The target is a PadR family transcriptional regulator from Thermoprotei, or possibly one domain of it. The site is mostly helical, running along Ala47, Val48, Tyr51, Val52, Tyr55 and Arg59, with Lys65 and Tyr81 on nearby strands and Arg78 on a loop.

Target sequence: MAYQRLVKKMTIENLWMYILRLLVEKPMYGGEIIQALRERFGIKSAAVTIYVVLYRMEREGLIKKVKEDKKRGKRDGRAYYKPTIKGIKTLEQGLEFIKSTYMKLQVGEKDVNEIQR

The starting design is a 67-residue minibinder: QRERDERLMREQFRAMAADLREQGGPDPDFVRKVIGMMAYLYRAFKNGEITADEAFQRLEEYVEALQ

This is the structural model for those sequences.
């Protein structure tokens, strides 16, 4: 179905936008990102998929790892992520593309009038 | 670099394994199988048989096949 294919393309196949959106708010590790994708965006994805996307985003220079000292408990070596300047600019570029596409695809009164002919 | 790719892969596989053990996945067999596959793919990368990108691609495909 065309609509369902669009949703998949805009979410599962482009998780980088949603991940960057989350990370501009605060540093997160992979488990937090998985949970936030589900809670904030309704995106359910396998943990492996999210970690593969994070690897690719880091290779592309969109995010970087930072060490969270501490915290507490026995979690050591946890990888927290932050956006880079390139990542933020890339997100802005993607959002502008989405906005422009939406404006170009809107059905206007002229189009409705033609249908009613 | 290969050395950077090795470090990134090791860190990512370790983080993934920790989260899988903590969260438990769908069942214990799933977690064990995925961690085992990660260990195999990391060794194949270290042996020069596959690239880091190939390792991550094969892992993703393997997980999809388990579901």
């Amino acid at each position: 179905m065309a609509y369902q294919r669009l949703v998949k393309k805009m979410t599962i196949e482009n998780l980088w936008m949603y991940i960057l959106r989350l990370l501009v708010e605060k540093p997160m590790y992979g488990g937090e990102i998985i949970q936030a994708l589900r809670e904030r965006f309704g995106i359910k994805s396998a943990a492996v998929t999210i970690y593969v996307v994070l690897y690719r985003m880091e290779r592309e220079g969109l995010i970087k790892k930072v060490k969270e000292d501490k915290k507490r408990g026995k979690r050591d070596g946890r990888a927290y992520y932050k956006p880079t300047i390139k990542g933020i600019k890339t997100l802005e570029q993607g959002l502008e593309f989405i906005k422009s596409t939406y404006m170009k695809l809107q059905v206007g009164e002229k189009d409705v009038n033609e249908i009613q002919r | 670099q290969r050395e950077r790719d090795e470090r990134l892969m090791r860190e990512q596989f370790r983080a993934m394994a920790a989260d899988l053990r903590e969260q438990g996945g769908p069942d214990p067999d799933f977690v064990r199988k995925v961690i085992g596959m990660m260990a195999y793919l990391y060794r194949a990368f270290k042996n020069g048989e596959i690239t880091a990108d190939e390792a991550f691609q094969r892992l993703e495909e393997y997980v999809e096949a388990l579901q």

It meets the site with helices 1 and 3, laying hydrophobic side chains against the target's valines and tyrosines and pairing acidic ones with its arginines and lysine. None of these binders has been made or tested, so structures and binding effects alike are predictions. Each mutant is built on the current lead, the best design so far, and compared with it. Mutated residues always belong to the binder.

We begin with Glu11→Met + Leu59→Met. Glu11 forms a salt bridge with the target's Lys65, and Leu59 rests on its Val48. Per the model, this pair probably lowers affinity. No reliable pose emerges, so there are no new contacts to inspect. Methionine cannot replace the charge pairing with Lys65, which may be part of the cost. The starting design remains the lead.

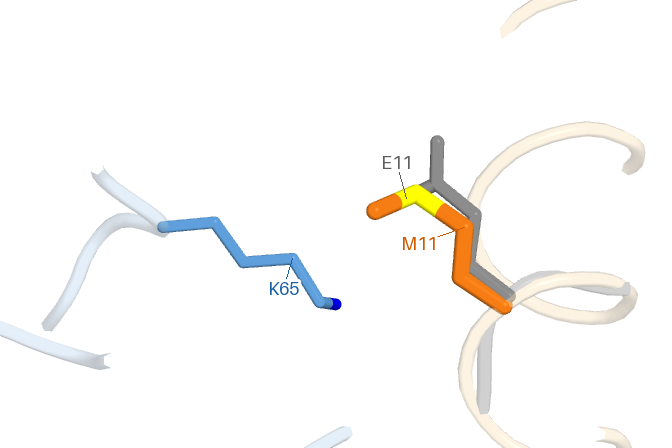
Glu11→Met beside Lys65, with the old side chain in gray, the new one in orange and the target in blue. Throughout, dashed lines are the polar contacts of just the one model drawn; only those that persist from model to model count as bonds in the text.

In Leu8→Ala + Met16→Lys, Leu8 starts out against the target's Tyr55 and Glu58, and Met16 against its Val48 and Tyr51. This variant is predicted to bind far worse, and the model cannot place it with confidence. Alanine removes hydrophobic surface while lysine brings a charge to a greasy patch, and either could be responsible.

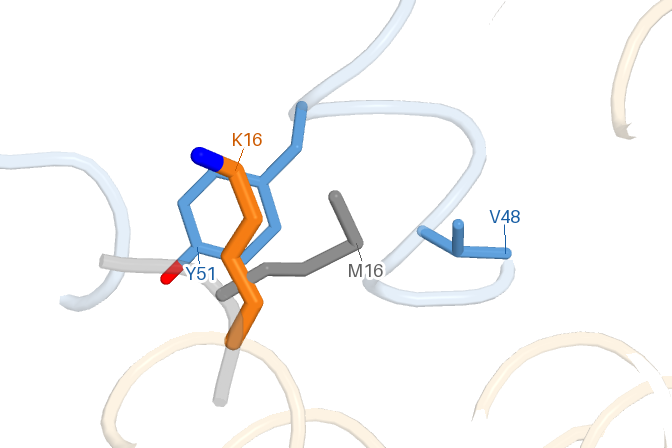
Met16→Lys with the target's Val48 and Tyr51.

Met16→Leu + Ala52→Ile revisits that Val48 and Tyr51 contact and changes an alanine that only grazes the target's Tyr55. The predicted direction for binding is upward. Leu16 keeps both partners and adds Ala47, while Ile52 settles against Tyr55. Elsewhere, the binder's Ala15 meets Tyr51 and its Asp53 hydrogen-bonds to Tyr55, though Asp5 loses a salt bridge to the target's Arg59. Fuller hydrophobic packing is the likely gain, and both mutations carry forward.

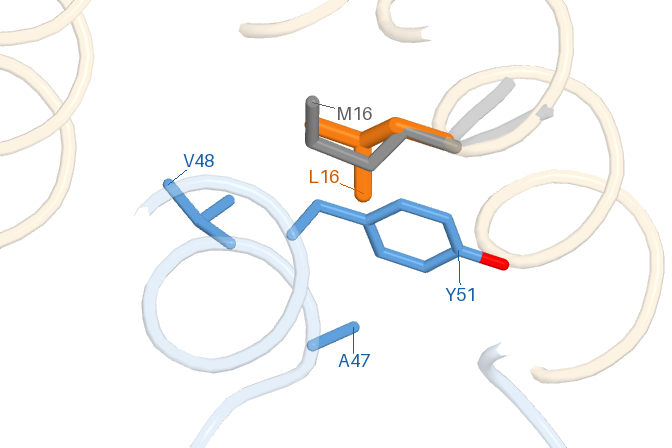
Met16→Leu with the target's Ala47, Val48 and Tyr51.

Next is Ala15→Gly + Ala18→Leu. Ala15 touches the target's Tyr51, while Ala18 has no steady partner. The model suggests that these changes boost affinity. The backbone of Gly15 hydrogen-bonds to Tyr51, and Leu18 lies against the target's Arg78, adding a backbone hydrogen bond to it. Losing a methyl group may let the helix approach the tyrosine, while leucine suits the nonpolar stem of an arginine. This becomes the current lead.

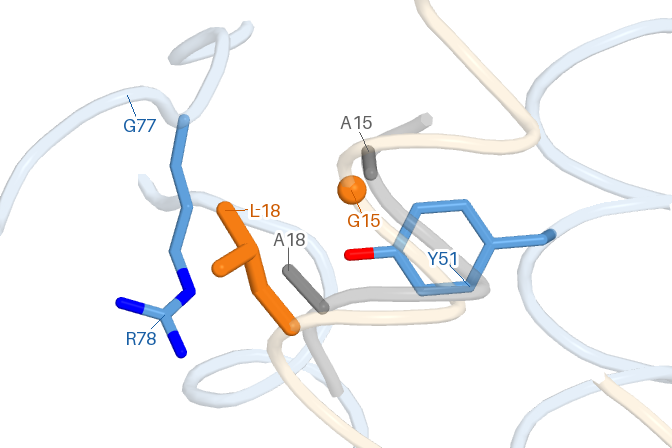
Ala18→Leu and Ala15→Gly with the target's Tyr51, Gly77 and Arg78.

Leu8→Lys + Leu20→Met replaces one leucine lying on the target's Tyr55 and Arg59 and another that just brushes Ala47. Here the expectation is about the same binding. Lys8 still lies on Tyr55, presumably through its long carbon chain, and Met20 stays marginal. New contacts elsewhere, including a hydrogen bond from the binder's Gln57 to the target's Arg56, bring no clear benefit. The lead stays as it is.

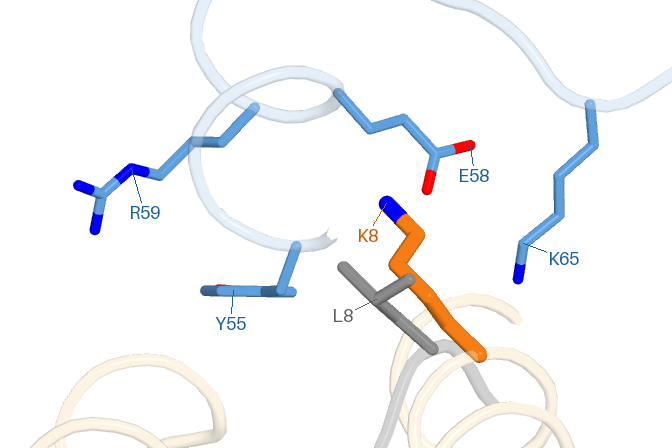
Leu8→Lys with the target's Tyr55, Glu58, Arg59 and Lys65.

Leu18→Trp + Asp53→Glu enlarges the residue on the target's Arg78 and lengthens an acid that bonds to its Tyr55 and Arg59. Predicted binding goes down. Trp18 covers Gly77 and Arg78 but loses the backbone hydrogen bond. Glu53 keeps Tyr55 and switches its salt bridge to Arg56, while the binder's Leu8 slips off Tyr55. The larger side chains may be nudging the helices out of place.

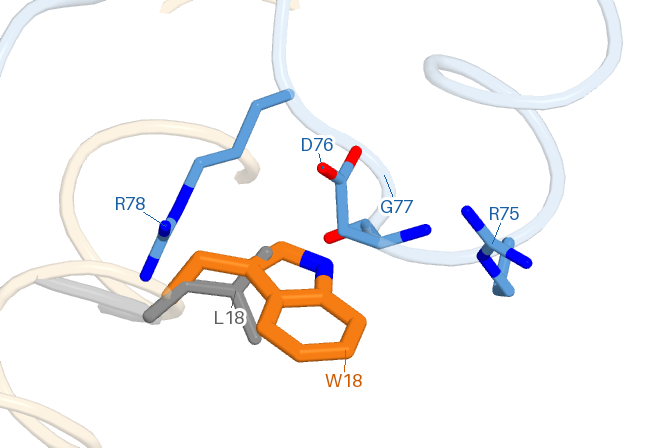
Leu18→Trp beside the target's loop from Arg75 to Arg78.

In Glu22→Trp + Val34→Leu, the glutamate is salt-bridged to the target's Arg78, and the valine, on helix 2, is barely within reach of Val48. According to the model, affinity probably falls. Leu34 now packs against Val48, but Trp22 finds no steady partner. The added packing apparently does not make up for the lost charge pair.

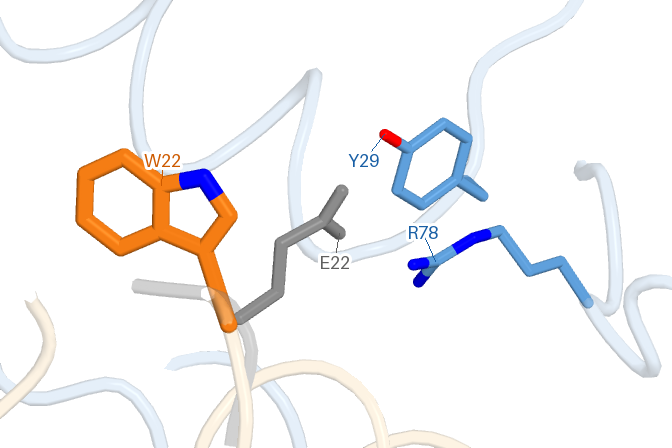
Glu22→Trp with the target's Tyr29 and Arg78.

Gln12→Phe + Gly15→Trp puts aromatic rings in the middle of helix 1. Gln12 hydrogen-bonds to the target's Tyr81 and the backbone of Tyr51, while the Gly15 backbone also bonds to Tyr51. The variant is expected to bind much worse, and it has no trustworthy pose. There is probably too little room for this much bulk where the helix runs close to the target.

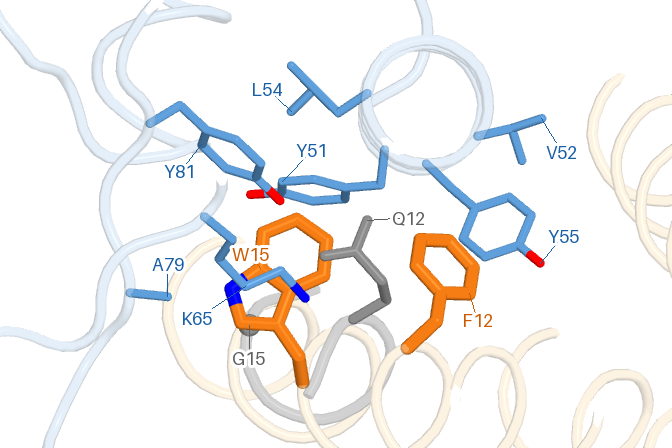
Gln12→Phe and Gly15→Trp among target residues including Tyr51, Tyr55 and Tyr81.

Glu22→Gln + Asp53→Pro removes the acids paired with the target's Arg78 and Arg59, the second of which also bonds to Tyr55. The forecast for binding is sharply downward, again without a dependable pose. Glutamine keeps the shape of glutamate but not its charge, and proline may disturb helix 3. Their effects cannot be separated here.

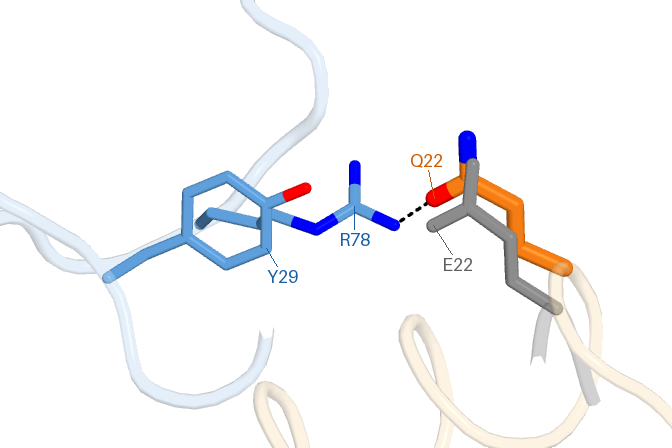
Glu22→Gln with the target's Tyr29 and Arg78.

Gly15→Tyr + Asp53→Gln changes the glycine bonded to the target's Tyr51 and the aspartate bonded to its Tyr55 and Arg59. The model points to a large loss of affinity. Tyr15 touches Tyr51, Lys65, Arg78 and Ala79, but the backbone hydrogen bond disappears and the binder's Leu18 no longer packs on Arg78. Gln53 merely leans on Tyr55. A ring at position 15 may act as a wedge, touching plenty while displacing better interactions.

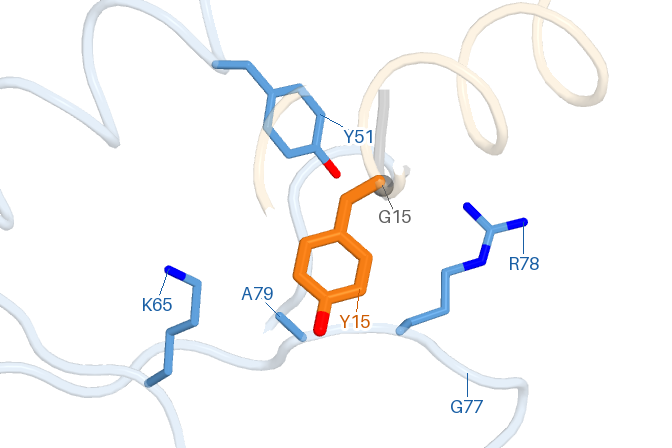
Gly15→Tyr with the target's Tyr51, Lys65, Gly77, Arg78 and Ala79.

With Gln23→Arg + Leu59→Ile, the glutamine lightly touches the target's Gly31, Ile34 and Gln35, and the leucine sits on Val48. This one is predicted to bind worse. Arg23 lands near the target's Arg38, Ile59 hardly reaches Val48, and the binder's Gln12 loses its bond to the Tyr51 backbone. Charge repulsion and looser packing are both plausible causes.

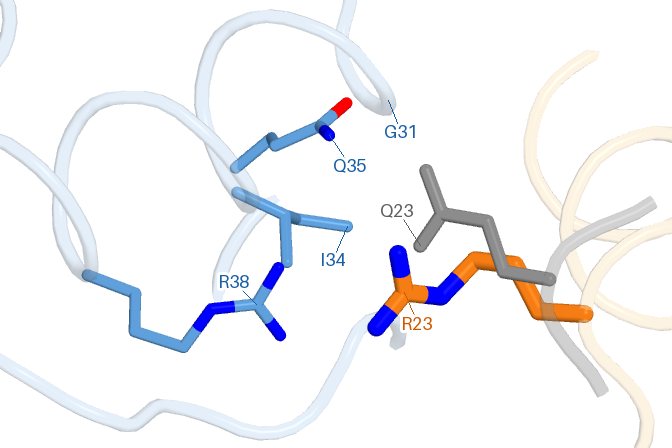
Gln23→Arg with the target's Gly31, Ile34, Gln35 and Arg38.

Leu8→Met + Gln12→Ser alters neighboring turns of helix 1, where Leu8 lies on the target's Tyr55 and Arg59, and Gln12 bonds to its Tyr51 and Tyr81. Predicted binding rises steeply. Met8 spreads across Tyr55, Glu58 and Arg59, and its backbone hydrogen-bonds to Lys65. Ser12 gives up the glutamine's partners and bonds to Lys65 too. A flexible chain beside a small polar one may seat the helix better, even though the binder's Asp53 loses its salt bridge to Arg59. Both mutations join the lead.

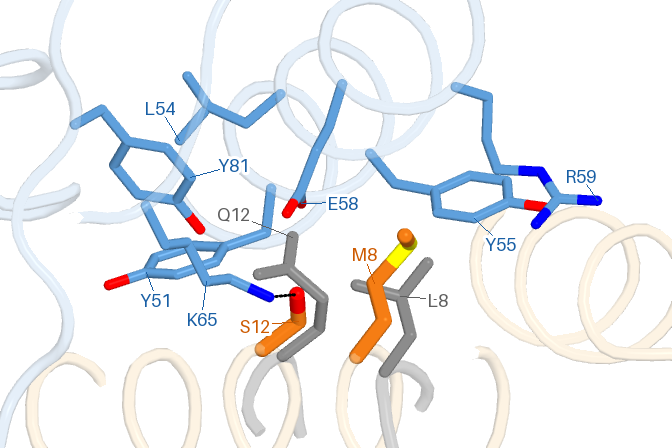
Leu8→Met and Gln12→Ser among target residues including Tyr55, Glu58, Arg59 and Lys65.

Now comes Asp5→Val + Arg14→Glu. In the current lead, Asp5 again pairs with the target's Arg59, and Arg14 hydrogen-bonds to the backbone of its Asp76. Per the model, the swap probably weakens binding. Neither new residue holds a steady contact, although the binder's Asp53 regains Arg59. These polar links at the edge of the site seem to be worth something.

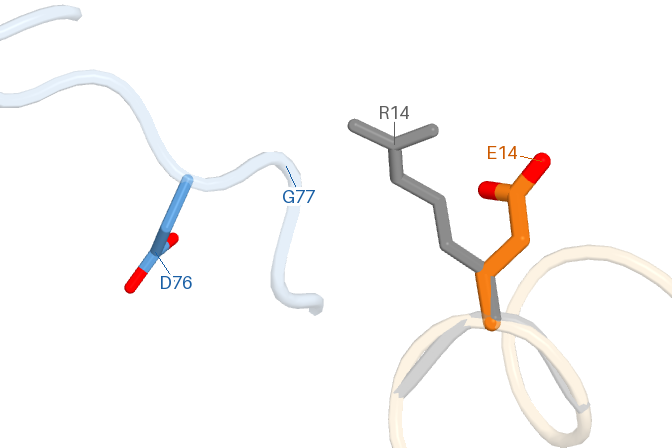
Arg14→Glu with the target's Asp76 and Gly77.

Ser12→Arg + Leu16→Phe enlarges the serine bonded to the target's Lys65 and the leucine nestled among its Ala47, Val48 and Tyr51. The variant comes out far worse in predicted binding. Arg12 engages Leu54 and Tyr81 and forms a salt bridge with Glu58, but Phe16 keeps only Tyr51. The binder's Met8 backbone bond and Glu11 packing at Lys65 vanish, as does the Gly15 bond to Tyr51. Once more, bulk appears to spoil the close fit of helix 1.

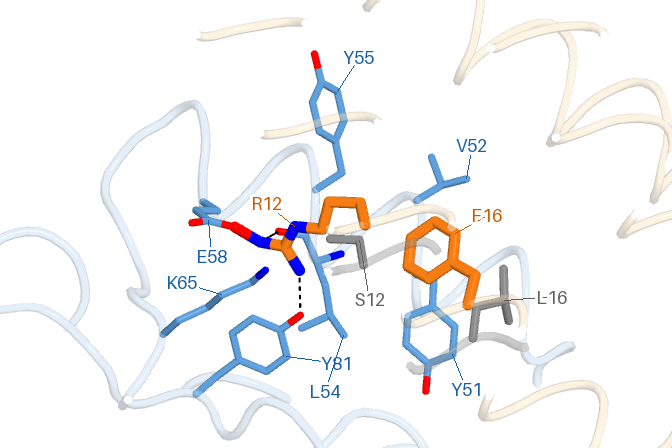
Ser12→Arg and Leu16→Phe among target residues including Tyr51, Leu54, Glu58 and Tyr81.

Asp19→Trp + Glu22→Trp replaces two acids salt-bridged to the target's Arg78. Asp19 also packs against Tyr29 and Tyr51 and hydrogen-bonds to Tyr51 and the Gly31 backbone, while Glu22 sits near the like-charged Asp76. Computed binding heads strongly downward. Trp19 lies on Gly31, Ile34 and Ala47, and Trp22 takes up packing on Arg78 as the binder's Leu18 loses it. Nonpolar contact looks like a poor substitute for this polar network.

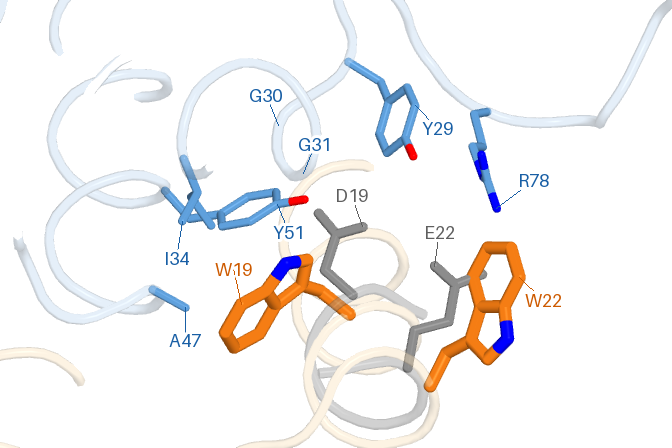
Asp19→Trp and Glu22→Trp among target residues including Tyr29, Gly31, Ile34, Tyr51 and Arg78.

In Gln23→Met + Glu60→Leu + Val63→Ser, Gln23 skims the target's Gly31 and Ile34, Glu60 touches its Val52 and pairs with Arg56, and Val63 rests on Val48. The model suggests that the trio raises affinity. Met23 packs against Ile34, Leu60 covers Thr49 and Val52, and Ser63 stays on Val48. Better hydrophobic matching probably outweighs the lost salt bridge, though the serine's contribution is unclear. All three carry forward.

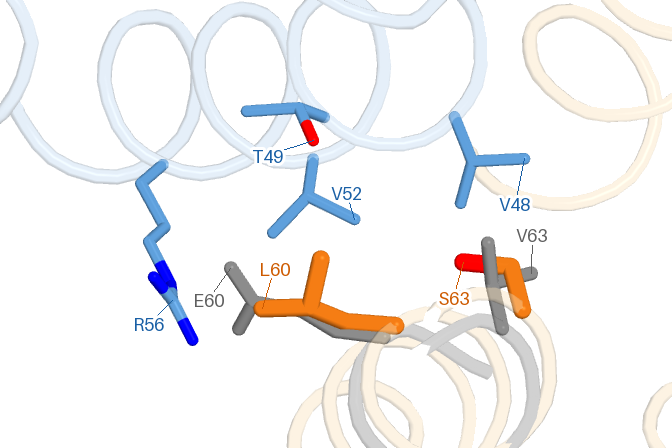
Glu60→Leu and Val63→Ser with the target's Val48, Thr49, Val52 and Arg56.

Gln1→Ser + Met9→Ile + Tyr42→Phe changes residues with no steady hold on the target, at the chain's start and in helices 1 and 2. This variant is expected to bind about as well as the lead. The replacements make no lasting contacts either, which likely explains the indifference, and they are not kept.

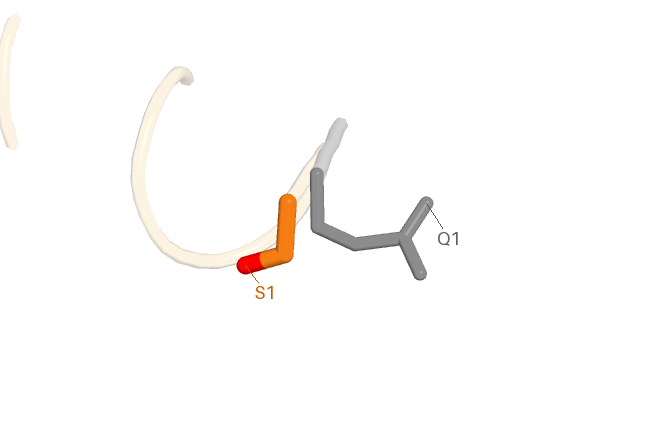
Gln1→Ser, with no target residue close enough to be drawn.

In Arg14→Gln + Leu16→Lys, Arg14 now just grazes the target's Gly77, while Leu16 occupies the patch of Ala47, Val48 and Tyr51. The predicted direction is steeply downward. Neither replacement keeps a steady contact. The binder also loses the Asp5 salt bridge to Arg59, along with the Met8 backbone bond and Glu11 packing at Lys65. Lys16 is the likelier culprit, since it displaces a well-packed residue and also appeared in an earlier poor mutant, but it was never tried alone.

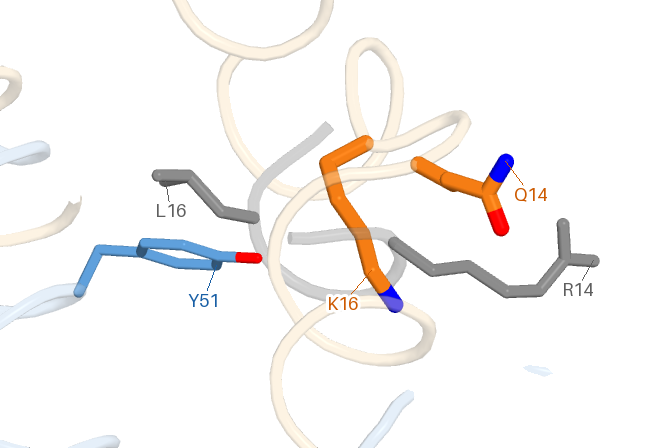
Leu16→Lys and Arg14→Gln near the target's Tyr51, with the old binder laid onto the new pose.

The best design overall carries Leu8→Met + Gln12→Ser + Ala15→Gly + Met16→Leu + Ala18→Leu + Gln23→Met + Ala52→Ile + Glu60→Leu + Val63→Ser. It is predicted to bind far better than the start, and its modelled interface is confident.

Its sequence: QRERDERMMRESFRGLALDLREMGGPDPDFVRKVIGMMAYLYRAFKNGEITIDEAFQRLLEYSEALQ

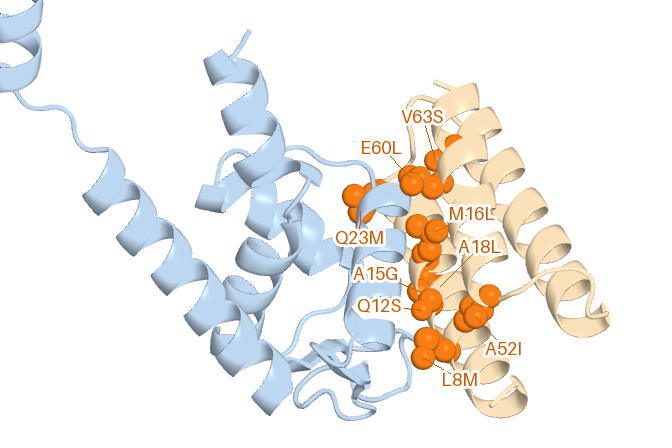
The final complex, with the target in pale blue, the binder in pale orange and side chains that differ from the start as orange spheres.

So what does this target want? Mutations always came in groups, so each preference is an inference. The predictions favor medium-sized hydrophobic side chains over the target's helical face: the binder's Leu16 and Leu59 at Val48, Met8 and Ile52 at Tyr55, Leu60 at Val52, and Met23 at Ile34. The binder's Phe56, never varied, bridges Val52 and Tyr55. Where helix 1 runs close to the target, they favor small residues, with Ser12 bonding to Lys65 and the Gly15 backbone to Tyr51.

Around that core, the predictions favor acids facing the target's basic residues: Asp5 at Arg59, Glu11 at Lys65, and Asp19 and Glu22 at Arg78, with Leu18 packed alongside. The binder's Asp53 is worth keeping for its hydrogen bond to Tyr55. They argue against bulky side chains at binder positions 12 and 15, lysine or phenylalanine at 16, tryptophan at 18, 19 or 22, and a positive charge at 23 near the target's Arg38.